# Mutating a nanobody against a DUF4377 protein

The target was a DUF4377 domain-containing protein from Bacteroidota.

Target sequence: MKPFIFILLLSLTAKSCDETKHIYVADHLVDCKGVAPQKCMLIKGKIVDEWTTFYDQIEGFEYEEGYEYLLNVKIKTIKNPPADGSNLKYTLVEVFEKKKTDKQITLNNKWKVISMQGIDDLQIRPTIQFDADEKKISGFAGCNNYFGSYDPESIQLDFSKMGMTRKMCPDMTVESAFKNHLRNVSYYKIENKVLSFYSANDETLITCELE

Starting nanobody, numbered sequentially along the chain: QVQLQESGGGLVQAGGSLRLSCAASGGISSILYMAWFRQAPGKAREFAAGIHVRHGVTDYEDSVKGRFTISRDNAKNTMYLQMNSLKPEDTAVYYCAAFRDFGNPGSVGYSSFKYWGKGTQVTVSS

Structure prediction before any mutation:
Amino acid sequence: MKPFIFILLLSLTAKSCDETKHIYVADHLVDCKGVAPQKCMLIKGKIVDEWTTFYDQIEGFEYEEGYEYLLNVKIKTIKNPPADGSNLKYTLVEVFEKKKTDKQITLNNKWKVISMQGIDDLQIRPTIQFDADEKKISGFAGCNNYFGSYDPESIQLDFSKMGMTRKMCPDMTVESAFKNHLRNVSYYKIENKVLSFYSANDETLITCELE
Amino acid sequence: QVQLQESGGGLVQAGGSLRLSCAASGGISSILYMAWFRQAPGKAREFAAGIHVRHGVTDYEDSVKGRFTISRDNAKNTMYLQMNSLKPEDTAVYYCAAFRDFGNPGSVGYSSFKYWGKGTQVTVSS
């Protein structure tokens, strides 16, 4: 069955088969299986659409991984389409945009704490892992492990309800500070692979790097 | 910081027309894409129309294509939405939204829109 979103881009009417359309092309290929295992582009018709797998070729287009594209393409209905292929032929008319990308880094990663307010020499480094699918936060607080919940769709954060194991360690200074700062986190920012947590009063509480 | 201000909402009869404006200020030279989203009562906020700032390529949600026209005045940093042949189902709060490239945006999608106006109400009576 042909990809639904791709058909939406190109299946507007038979009478518009020779129309030019713009398409967005993702900055990476995905593994896919046509006749045999291959690499496929991801495309979409509107900027807010979900990416769909594109199993065909765009004549005249030289794809380069690491760039997002906005293309103008001509679409023609093929009378005798190839086996396992679309009945549509795509020809590049113009590249509206070719933009080099870096992958957007989100909370949904593993993080290592590099500094905290009030700690001059961070000898034991807490860790923070977010799981967007389970809506969970967890990690190592300096002595104990901790766990809780978060809203992956919000930049406002509330870590006031966290569970923690109850091991005792000779030095609890780092864990006590980390726990206290987490309770006071209100929002975050990610810049240059550095995650910073802020209080409601815009104080920087915890700074992390991507693990 | 980019700020967006909508205007032009109001009450209009079915079949009528309305023009929305969205003025952008602050950090505007880095805006790449501006859009209108709308939220009808009891529904999720959804994309209506968008425009690329540099090259002017437009995107339309299917239900508004042919009736709505998005445009932009680069000199005034103002985006417009001309809404013709309005229907009661077009009743919604309309939000101006934008995103910009801080050098390294990832895959562009709904979550890319970091800047939002407060919204303007459009009501289409039958």
């Amino acid at each position: 069955m042909k990809p639904f979103i791709f058909i939406l881009l190109l299946s507007l009417t038979a009478k518009s088969c020779d129309e030019t359309k713009h398409i967005y092309v993702a900055d990476h290929l995905v593994d896919c299986k046509g006749v045999a295992p291959q690499k496929c582009m991801l495309i979409k018709g509107k900027i807010v659409d979900e990416w769909t797998t594109f199993y065909d070729q765009i004549e005249g287009f030289e794809y380069e991984e690491g760039y997002e594209y906005l293309l103008n393409v001509k679409i023609k209905t093929i009378k005798n389409p190839p086996a396992d292929g679309s009945n549509l032929k795509y020809t590049l008319v113009e590249v509206f945009e070719k933009k080099k990308t870096d992958k957007q880094i989100t909370l949904n990663n593993k993080w290592k704490v590099i500094s905290m307010q009030g700690i001059d020499d961070l000898q034991i480094r807490p860790t923070i892992q977010f799981d967007a699918d389970e809506k969970k936060i967890s990690g190592f607080a300096g002595c104990n492990n901790y766990f809780g919940s978060y809203d992956p769709e919000s930049i406002q954060l509330d870590f006031s309800k966290m569970g923690m194991t109850r091991k005792m360690c000779p030095d609890m200074t780092v864990e006590s500070a980390f726990k206290n700062h987490l309770r006071n986190v209100s929002y975050y920012k990610i810049e240059n692979k550095v995650l910073s947590f802020y209080s409601a009063n815009d104080e920087t509480l915890i700074t992390c790097e991507l693990e | 910081q980019v700020q967006l201000q909508e205007s032009g909402g109001g009450l209009v009869q079915a079949g009528g027309s309305l023009r929305l404006s969205c003025a952008a200020s602050g950090g505007i030279s880095s805006i790449l894409y501006m859009a209108w989203f709308r939220q009808a009562p009891g529904k999720a906020r959804e994309f209506a129309a968008g425009i690329h700032v540099r090259h002017g390529v437009t995107d339309y949600e299917d239900s508004v294509k042919g009736r709505f026209t998005i445009s932009r005045d680069n000199a005034k940093n103002t985006m417009y939405l001309q809404m013709n042949s309005l229907k009661p189902e077009d009743t919604a709060v309309y939000y101006c939204a934008a995103f910009r490239d801080f050098g390294n945006p990832g895959s562009v999608g709904y979550s890319s829109f970091k800047y939002w106006g407060k919204g303007t109400q459009v009501t289409v009576s039958s």

All structures and binding effects here were computed, not measured.

## Trial 1: Phe33, Lys54, Leu107 and Ala108

Once the binder had phenylalanine in place of Tyr33, lysine in place of Arg54, leucine in place of Ser107 and alanine in place of Val108, it was predicted to bind more weakly. Position 54 lost its salt bridge to target Glu97. Val108 had packed against target Ile47 and made backbone hydrogen bonds to Lys44 and Glu68, whereas alanine only grazed the surface. Either loss may have mattered. The starting design remained the template, the best design so far and the base for further mutations.

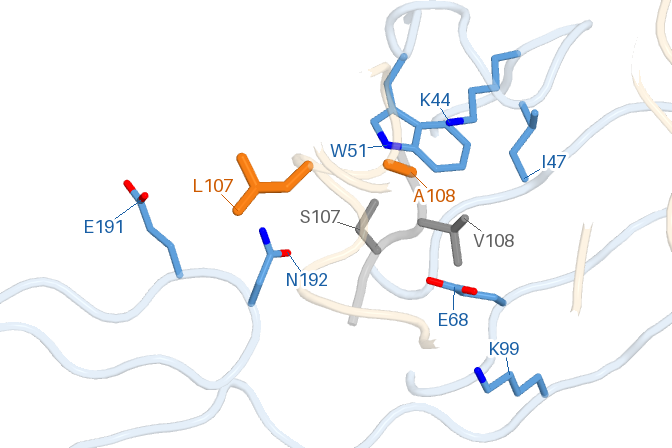
Alanine in place of Val108 and leucine in place of Ser107, with target Lys44, Ile47 and Glu68 (old side chains gray, new orange, target blue). The close-ups each come from a single predicted structure, whose polar contacts are dashed; the text follows the consensus of the predictions, so the two can differ.

## Trial 2: Ser57 and Val58

Where serine stood in place of Val57 and valine in place of Thr58, predicted affinity fell steeply. Val57 had rested against target His22, Leu70 and Phe96, while Thr58 only brushed His22. The variant could not be placed reliably. A small polar serine plausibly suited this largely hydrophobic patch poorly, though neither mutation was tested alone.

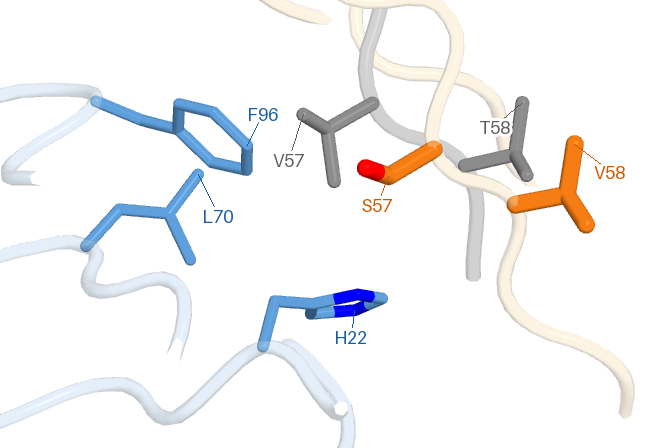
Serine in place of Val57 and valine in place of Thr58, with target His22, Leu70 and Phe96.

## Trial 3: Arg32, Phe33, Arg101 and Met102

Relative to the template, arginine in place of Leu32, phenylalanine in place of Tyr33, arginine in place of Asp101 and methionine in place of Phe102 made the predicted interaction stronger. In a shifted pose, Arg32 formed salt bridges to target Glu68 and Glu97, and Arg101 to target Asp27 and Glu68. Their predecessors had only grazed target Lys99.

Phe102 had made no steady contact, but Met102 settled among target Tyr24, Ile47, Trp51, Glu68 and Tyr69, with backbone hydrogen bonds to Lys44 and Glu68. Phe33 kept target Ile47 and added Tyr24. Complementary charge and hydrophobic burial probably both helped, though their shares could not be separated. This variant became the template.

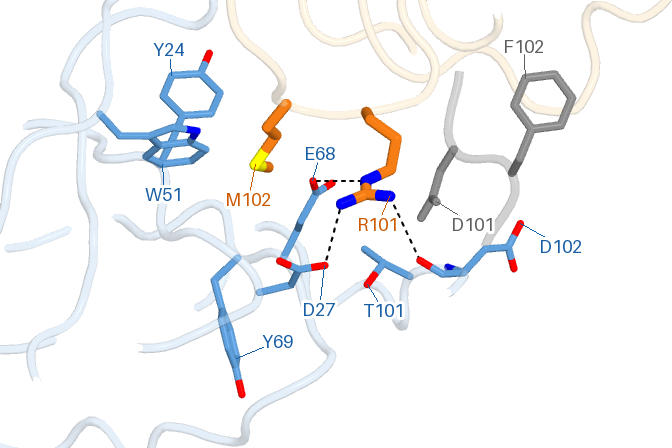
Methionine in place of Phe102 and arginine in place of Asp101, with target Tyr24, Asp27, Trp51 and Glu68, the old binder overlaid on the new pose.

## Trial 4: Asn52

Once asparagine was introduced in place of His52, the nanobody became a far weaker binder in the prediction. His52 had packed against target Leu70 and Glu97 and hydrogen-bonded to the latter. No dependable pose emerged with asparagine, which can hydrogen-bond but may have lacked the ring's packing surface.

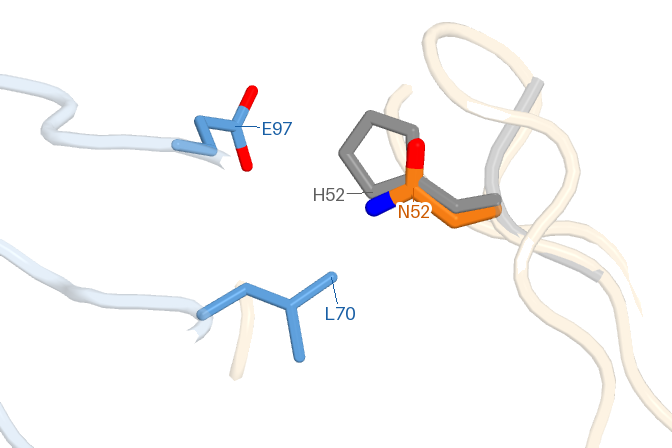
Asparagine in place of His52, overlaid on the template's pose, with target Leu70 and Glu97.

## Trial 5: Asn33, Met99, Trp101 and Ile104

Where the binder took asparagine in place of Phe33, methionine in place of Phe99, tryptophan in place of Arg101 and isoleucine in place of Asn104, computed affinity dropped sharply. The nanobody adopted a different pose. Position 33 gave up its packing against target Tyr24 and Ile47, position 101 both salt bridges, and position 104 a hydrogen bond to target Glu50. New packing by Met99 on target Ile47 and Trp101 on target Glu97 apparently could not compensate.

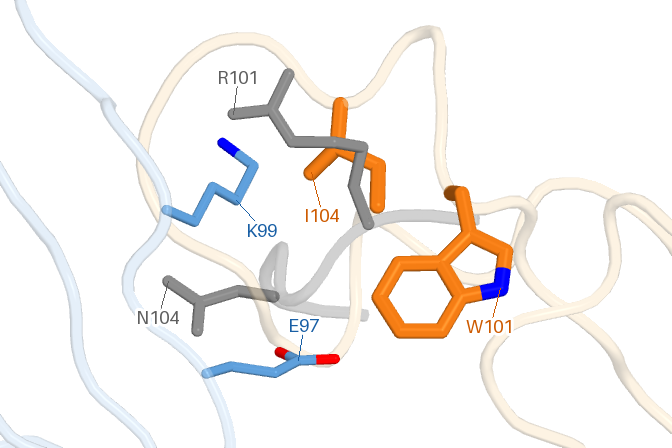
Tryptophan in place of Arg101 and isoleucine in place of Asn104, with target Glu97 and Lys99, the old binder overlaid on the new pose.

## Trial 6: Phe102 and Asp110

Compared with the template, phenylalanine in place of Met102 and aspartate in place of Tyr110 weakened the modelled interaction. Phe102 kept methionine's partners and added target Leu70, but the pose shifted, parting Phe33 from target Tyr24. Position 110 had no steady contact either way. Flexible methionine may have fitted better than a rigid ring, although an effect of Asp110 could not be excluded.

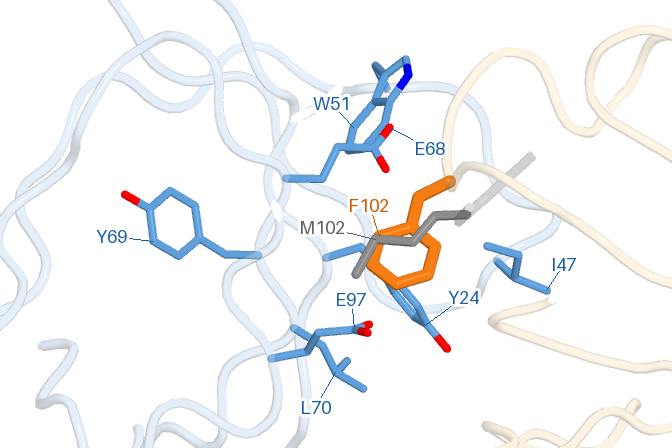
Phenylalanine in place of Met102, with target Tyr24, Ile47, Trp51 and Leu70.

## Trial 7: Ala108

Once alanine alone was put in place of Val108, predicted binding became weaker. In this template, Val108 lay against target Ile155 and Tyr188, whereas alanine merely skimmed target Glu50. The pose moved, and Arg101 lost its salt bridge to target Asp27. Valine's branched side chain may have helped position the CDR3 loop.

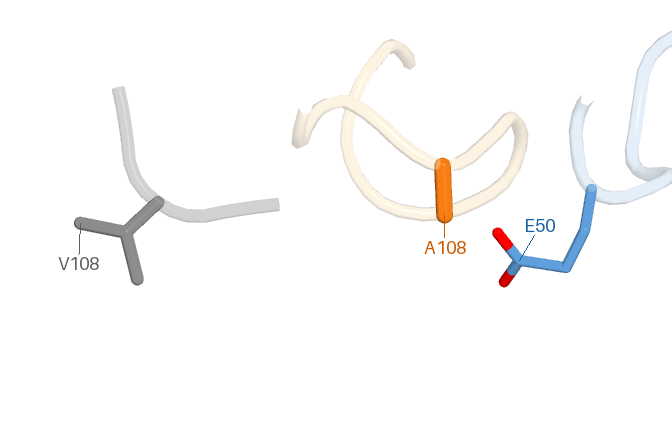
Alanine in place of Val108, with target Glu50, the old binder overlaid on the new pose.

## Trial 8: Arg105

Where arginine stood in place of Pro105, expected affinity declined. Proline had packed against target Val48, while arginine, in a shifted pose, made only glancing contact with target His28, Val30 and Trp51. The loop probably lost a rigid nonpolar residue without gaining a partner for the new charge.

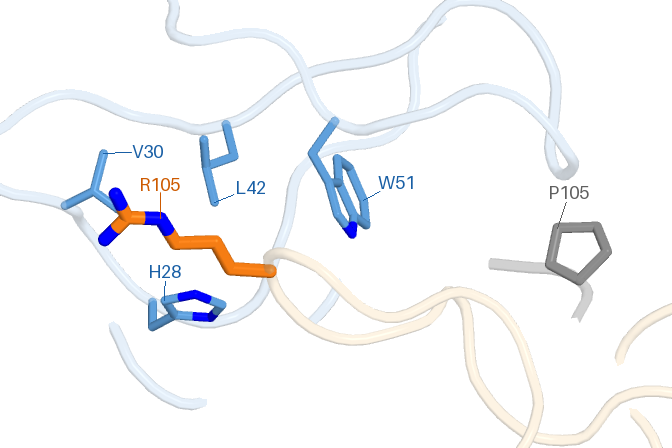
Arginine in place of Pro105, with target His28, Val30 and Trp51, the old binder overlaid on the new pose.

## Trial 9: Tyr32, Tyr59, Ala110 and Tyr112

Relative to the template, tyrosine in place of each of Arg32, Asp59 and Ser112, with alanine in place of Tyr110, made the predicted interaction far weaker. No reliable pose was found. The mutations removed Arg32's charge along with Asp59, which had hydrogen-bonded to target His22, Tyr24 and the Ile47 backbone. A bulky tyrosine seemed unlikely to reproduce that compact network, but the cause was not isolated.

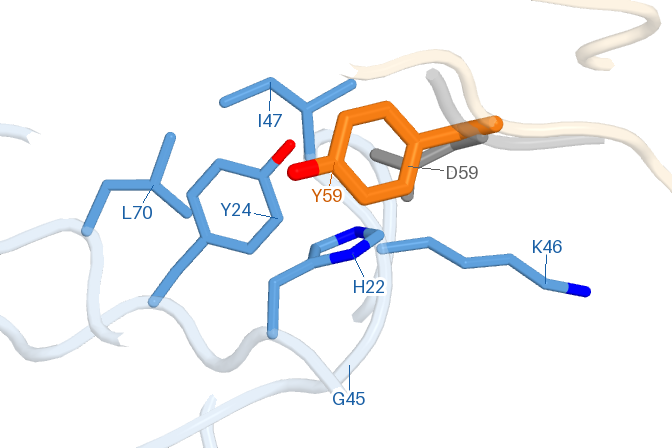
Tyrosine in place of Asp59, overlaid on the template's pose, with target His22, Tyr24, Lys46 and Ile47.

## Trial 10: Pro52

Once proline was introduced in place of His52, the nanobody was computed to bind much more weakly. The ring that had engaged target Leu70 and Glu97 was gone, and the complex could not be modelled with confidence. Proline may have distorted CDR2, but the similar result with asparagine suggested that histidine itself mattered.

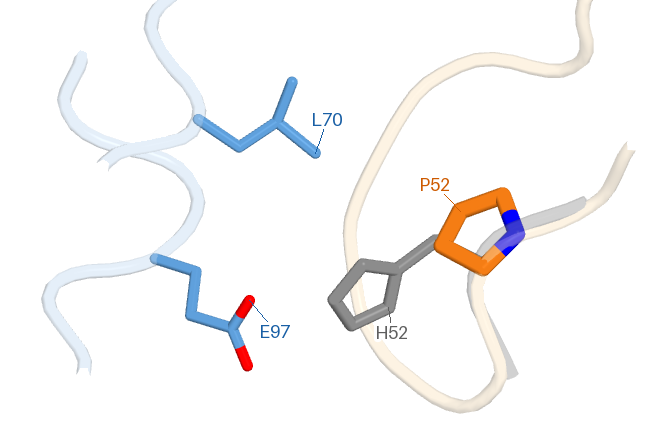
Proline in place of His52, overlaid on the template's pose, with target Leu70 and Glu97.

## Trial 11: Leu32 and Trp99

Where leucine went in place of Arg32 and tryptophan in place of Phe99, predicted affinity fell. Leu32 still packed against target Lys99 but could not form arginine's salt bridges to Glu68 and Glu97. Position 99 lost only a faint contact with target Val48, so the missing positive charge was the likelier cause.

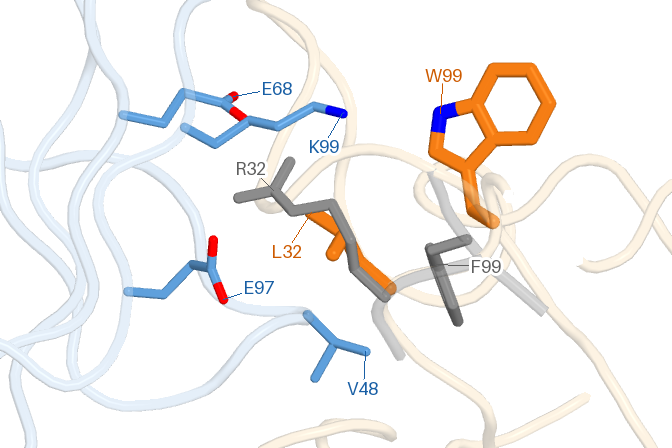
Leucine in place of Arg32 and tryptophan in place of Phe99, with target Val48, Glu68, Glu97 and Lys99.

## Trial 12: Ser55

Against the template, serine in place of His55 strengthened the modelled interaction. Serine stayed against target Phe96 but gave up histidine's hydrogen bond to that residue's backbone. As the pose shifted, binder Phe47 reached target Ile47, Pro105 met target Trp51, and Gly103 moved its backbone hydrogen bond from target Lys44 to Trp51. The smaller side chain may have let the nanobody seat better elsewhere. Ser55 joined the template.

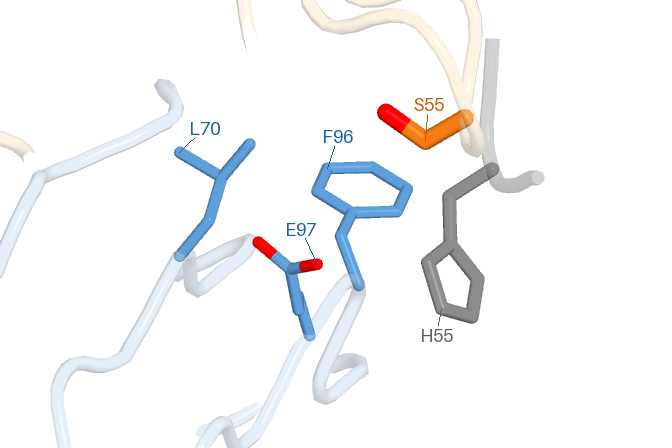
Serine in place of His55, with target Leu70, Phe96 and Glu97.

## Trial 13: Trp101, Ile105, Arg107 and Tyr112

Once it carried tryptophan in place of Arg101, isoleucine in place of Pro105, arginine in place of Ser107 and tyrosine in place of Ser112, the nanobody became a weaker predicted binder. Position 101 lost its salt bridges to target Asp27 and Glu68, and position 105 its packing on target Trp51. Those losses probably outweighed Arg107's new contact with target Glu50. Tyr112 found no steady partner.

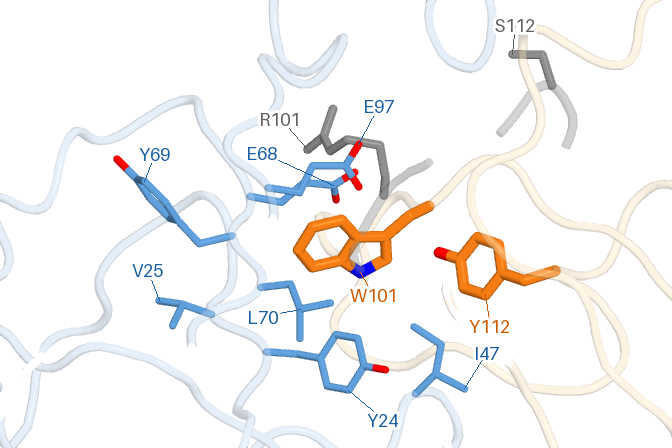
Tryptophan in place of Arg101 and tyrosine in place of Ser112, with target Tyr24, Glu68 and Glu97.

## Trial 14: Lys54 and Ala99

Where lysine stood in place of Arg54 and alanine in place of Phe99, computed affinity climbed. Unlike in the starting design, Arg54 had no salt bridge to lose, and lysine only brushed target Phe96 and Glu97. Neither residue at position 99 held a steady contact, so direct contacts did not explain the gain. Binder Phe113 newly packed against target Ile47, perhaps using room left by alanine. Both mutations were carried forward.

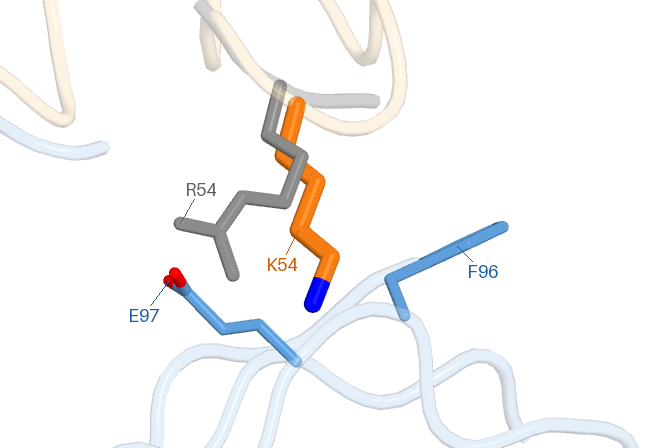
Lysine in place of Arg54, with target Phe96 and Glu97.

## Trial 15: His54, Leu57, Tyr104 and His105

Relative to the template, histidine in place of Lys54, leucine in place of Val57, tyrosine in place of Asn104 and histidine in place of Pro105 made the expected interaction far weaker. Leu57 kept target Phe96 but lost His22 and Leu70, while His105 kept target His28 and Leu42 but lost Trp51. Asp59's hydrogen bond to target His22 also disappeared. Positions 54 and 104 had little contact throughout, so poorer fit at 57 or 105 seemed the more plausible cause.

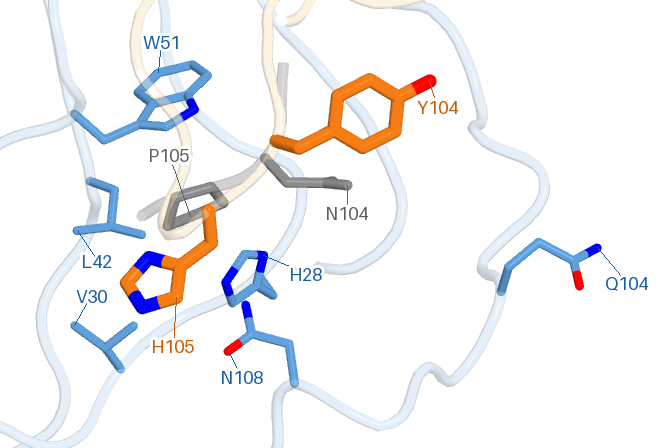
Histidine in place of Pro105 and tyrosine in place of Asn104, with target His28, Leu42 and Trp51.

## Trial 16: Ser58 and Ala105

Once serine was put in place of Thr58 and alanine in place of Pro105, predicted binding was neither appreciably tighter nor weaker. Position 58 still just grazed target His22. Alanine lightly touched target His28, Leu42 and Trp51, where proline had packed, suggesting that this packing was dispensable with a small replacement. The template was unchanged.

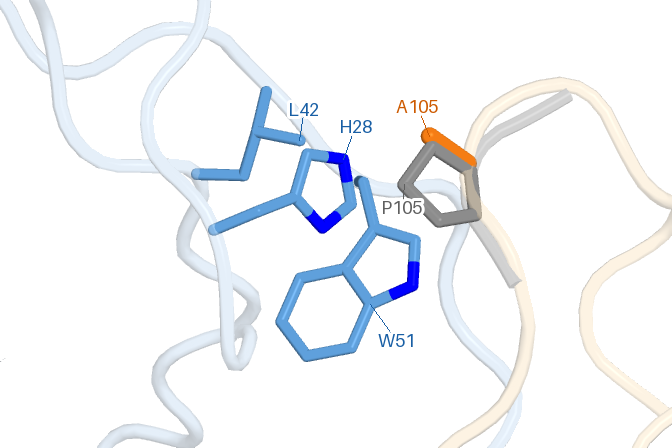
Alanine in place of Pro105, with target His28, Leu42 and Trp51.

## Trial 17: Leu55, Asn58, Glu59 and Trp102

Where the binder took leucine in place of Ser55, asparagine in place of Thr58, glutamate in place of Asp59 and tryptophan in place of Met102, modelled affinity dropped. The first three positions retained their partners. Trp102 gained a hydrogen bond to the backbone of target Tyr69 but lost packing on Tyr69 and Leu70. Binder Phe33, Phe47 and His52 each lost a packing contact too, hinting that the larger side chains disturbed the surrounding fit.

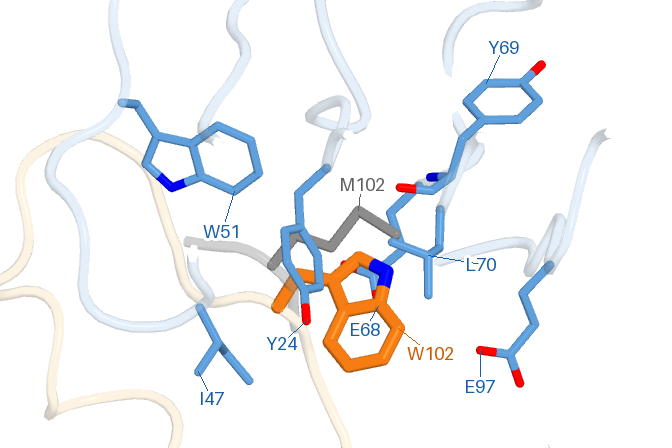
Tryptophan in place of Met102, with target Tyr24, Trp51, Tyr69 and Leu70.

## Trial 18: Leu33, Ile58, Val104 and His110

Compared with the template, leucine in place of Phe33, isoleucine in place of Thr58, valine in place of Asn104 and histidine in place of Tyr110 weakened the predicted interaction. Leu33 reached target Ile47 but not Tyr24, Met102 lost target Ile47 and Trp51, and Arg32 came near the like charge of target Lys99. The other mutated positions had marginal contacts at most, so the missing aromatic ring at 33 was a plausible but unproven cause.

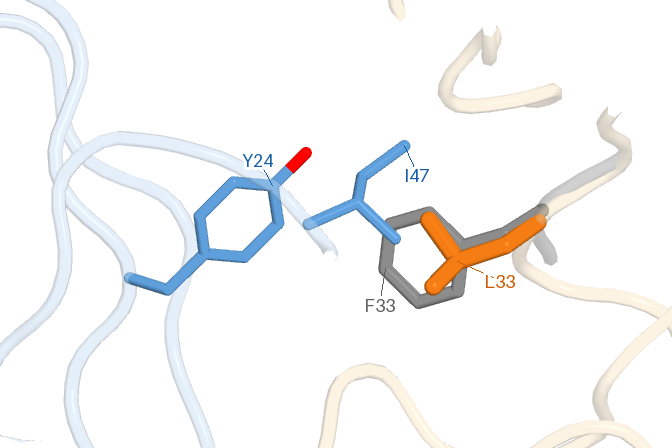
Leucine in place of Phe33, with target Tyr24 and Ile47, the old binder overlaid on the new pose.

## The final design and the target's preferences

The best design came from trial 14 and was predicted to bind far better than the start, with a confidently modelled interface. Its new residues were Arg32, Phe33, Lys54, Ser55, Ala99, Arg101 and Met102.

Final sequence: QVQLQESGGGLVQAGGSLRLSCAASGGISSIRFMAWFRQAPGKAREFAAGIHVKSGVTDYEDSVKGRFTISRDNAKNTMYLQMNSLKPEDTAVYYCAAARRMGNPGSVGYSSFKYWGKGTQVTVSS

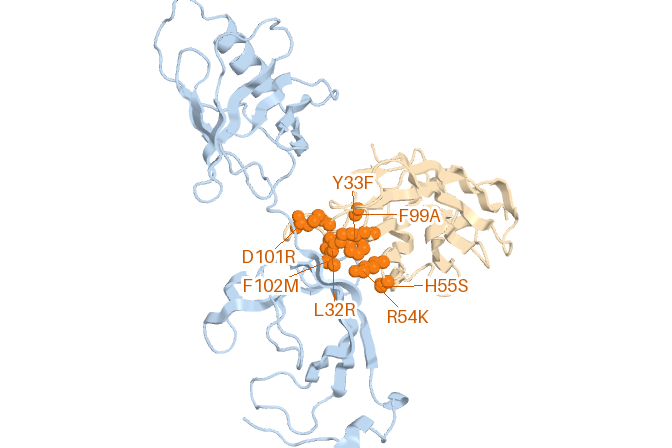
The final complex, with the target pale blue, the binder pale orange and side chains that differ from the start as orange spheres.

The predictions favored a hydrophobic center flanked by positive charge. Flexible Met102 and aromatic Phe33 covered target Tyr24 and Ile47, with methionine also reaching Trp51 and Tyr69. Arginines at binder positions 32 and 101 paired with the target's acidic Asp27, Glu68 and Glu97.

In CDR2, they favored histidine at 52 against target Leu70 and Glu97, a small serine at 55, compact valine at 57 against target His22, Leu70 and Phe96, and aspartate at 59 to hydrogen-bond with target His22 and Tyr24. In CDR3, proline or alanine suited 105, and valine did better than alanine at 108. Only positions 52, 55, 105 and 108 were tested singly, so the other preferences were inferred from grouped mutations.

The predictions argued against replacing His52, trading the salt-bridging arginines for uncharged residues, removing the ring at 33, or adding bulk at 57, 59, 102 or 105.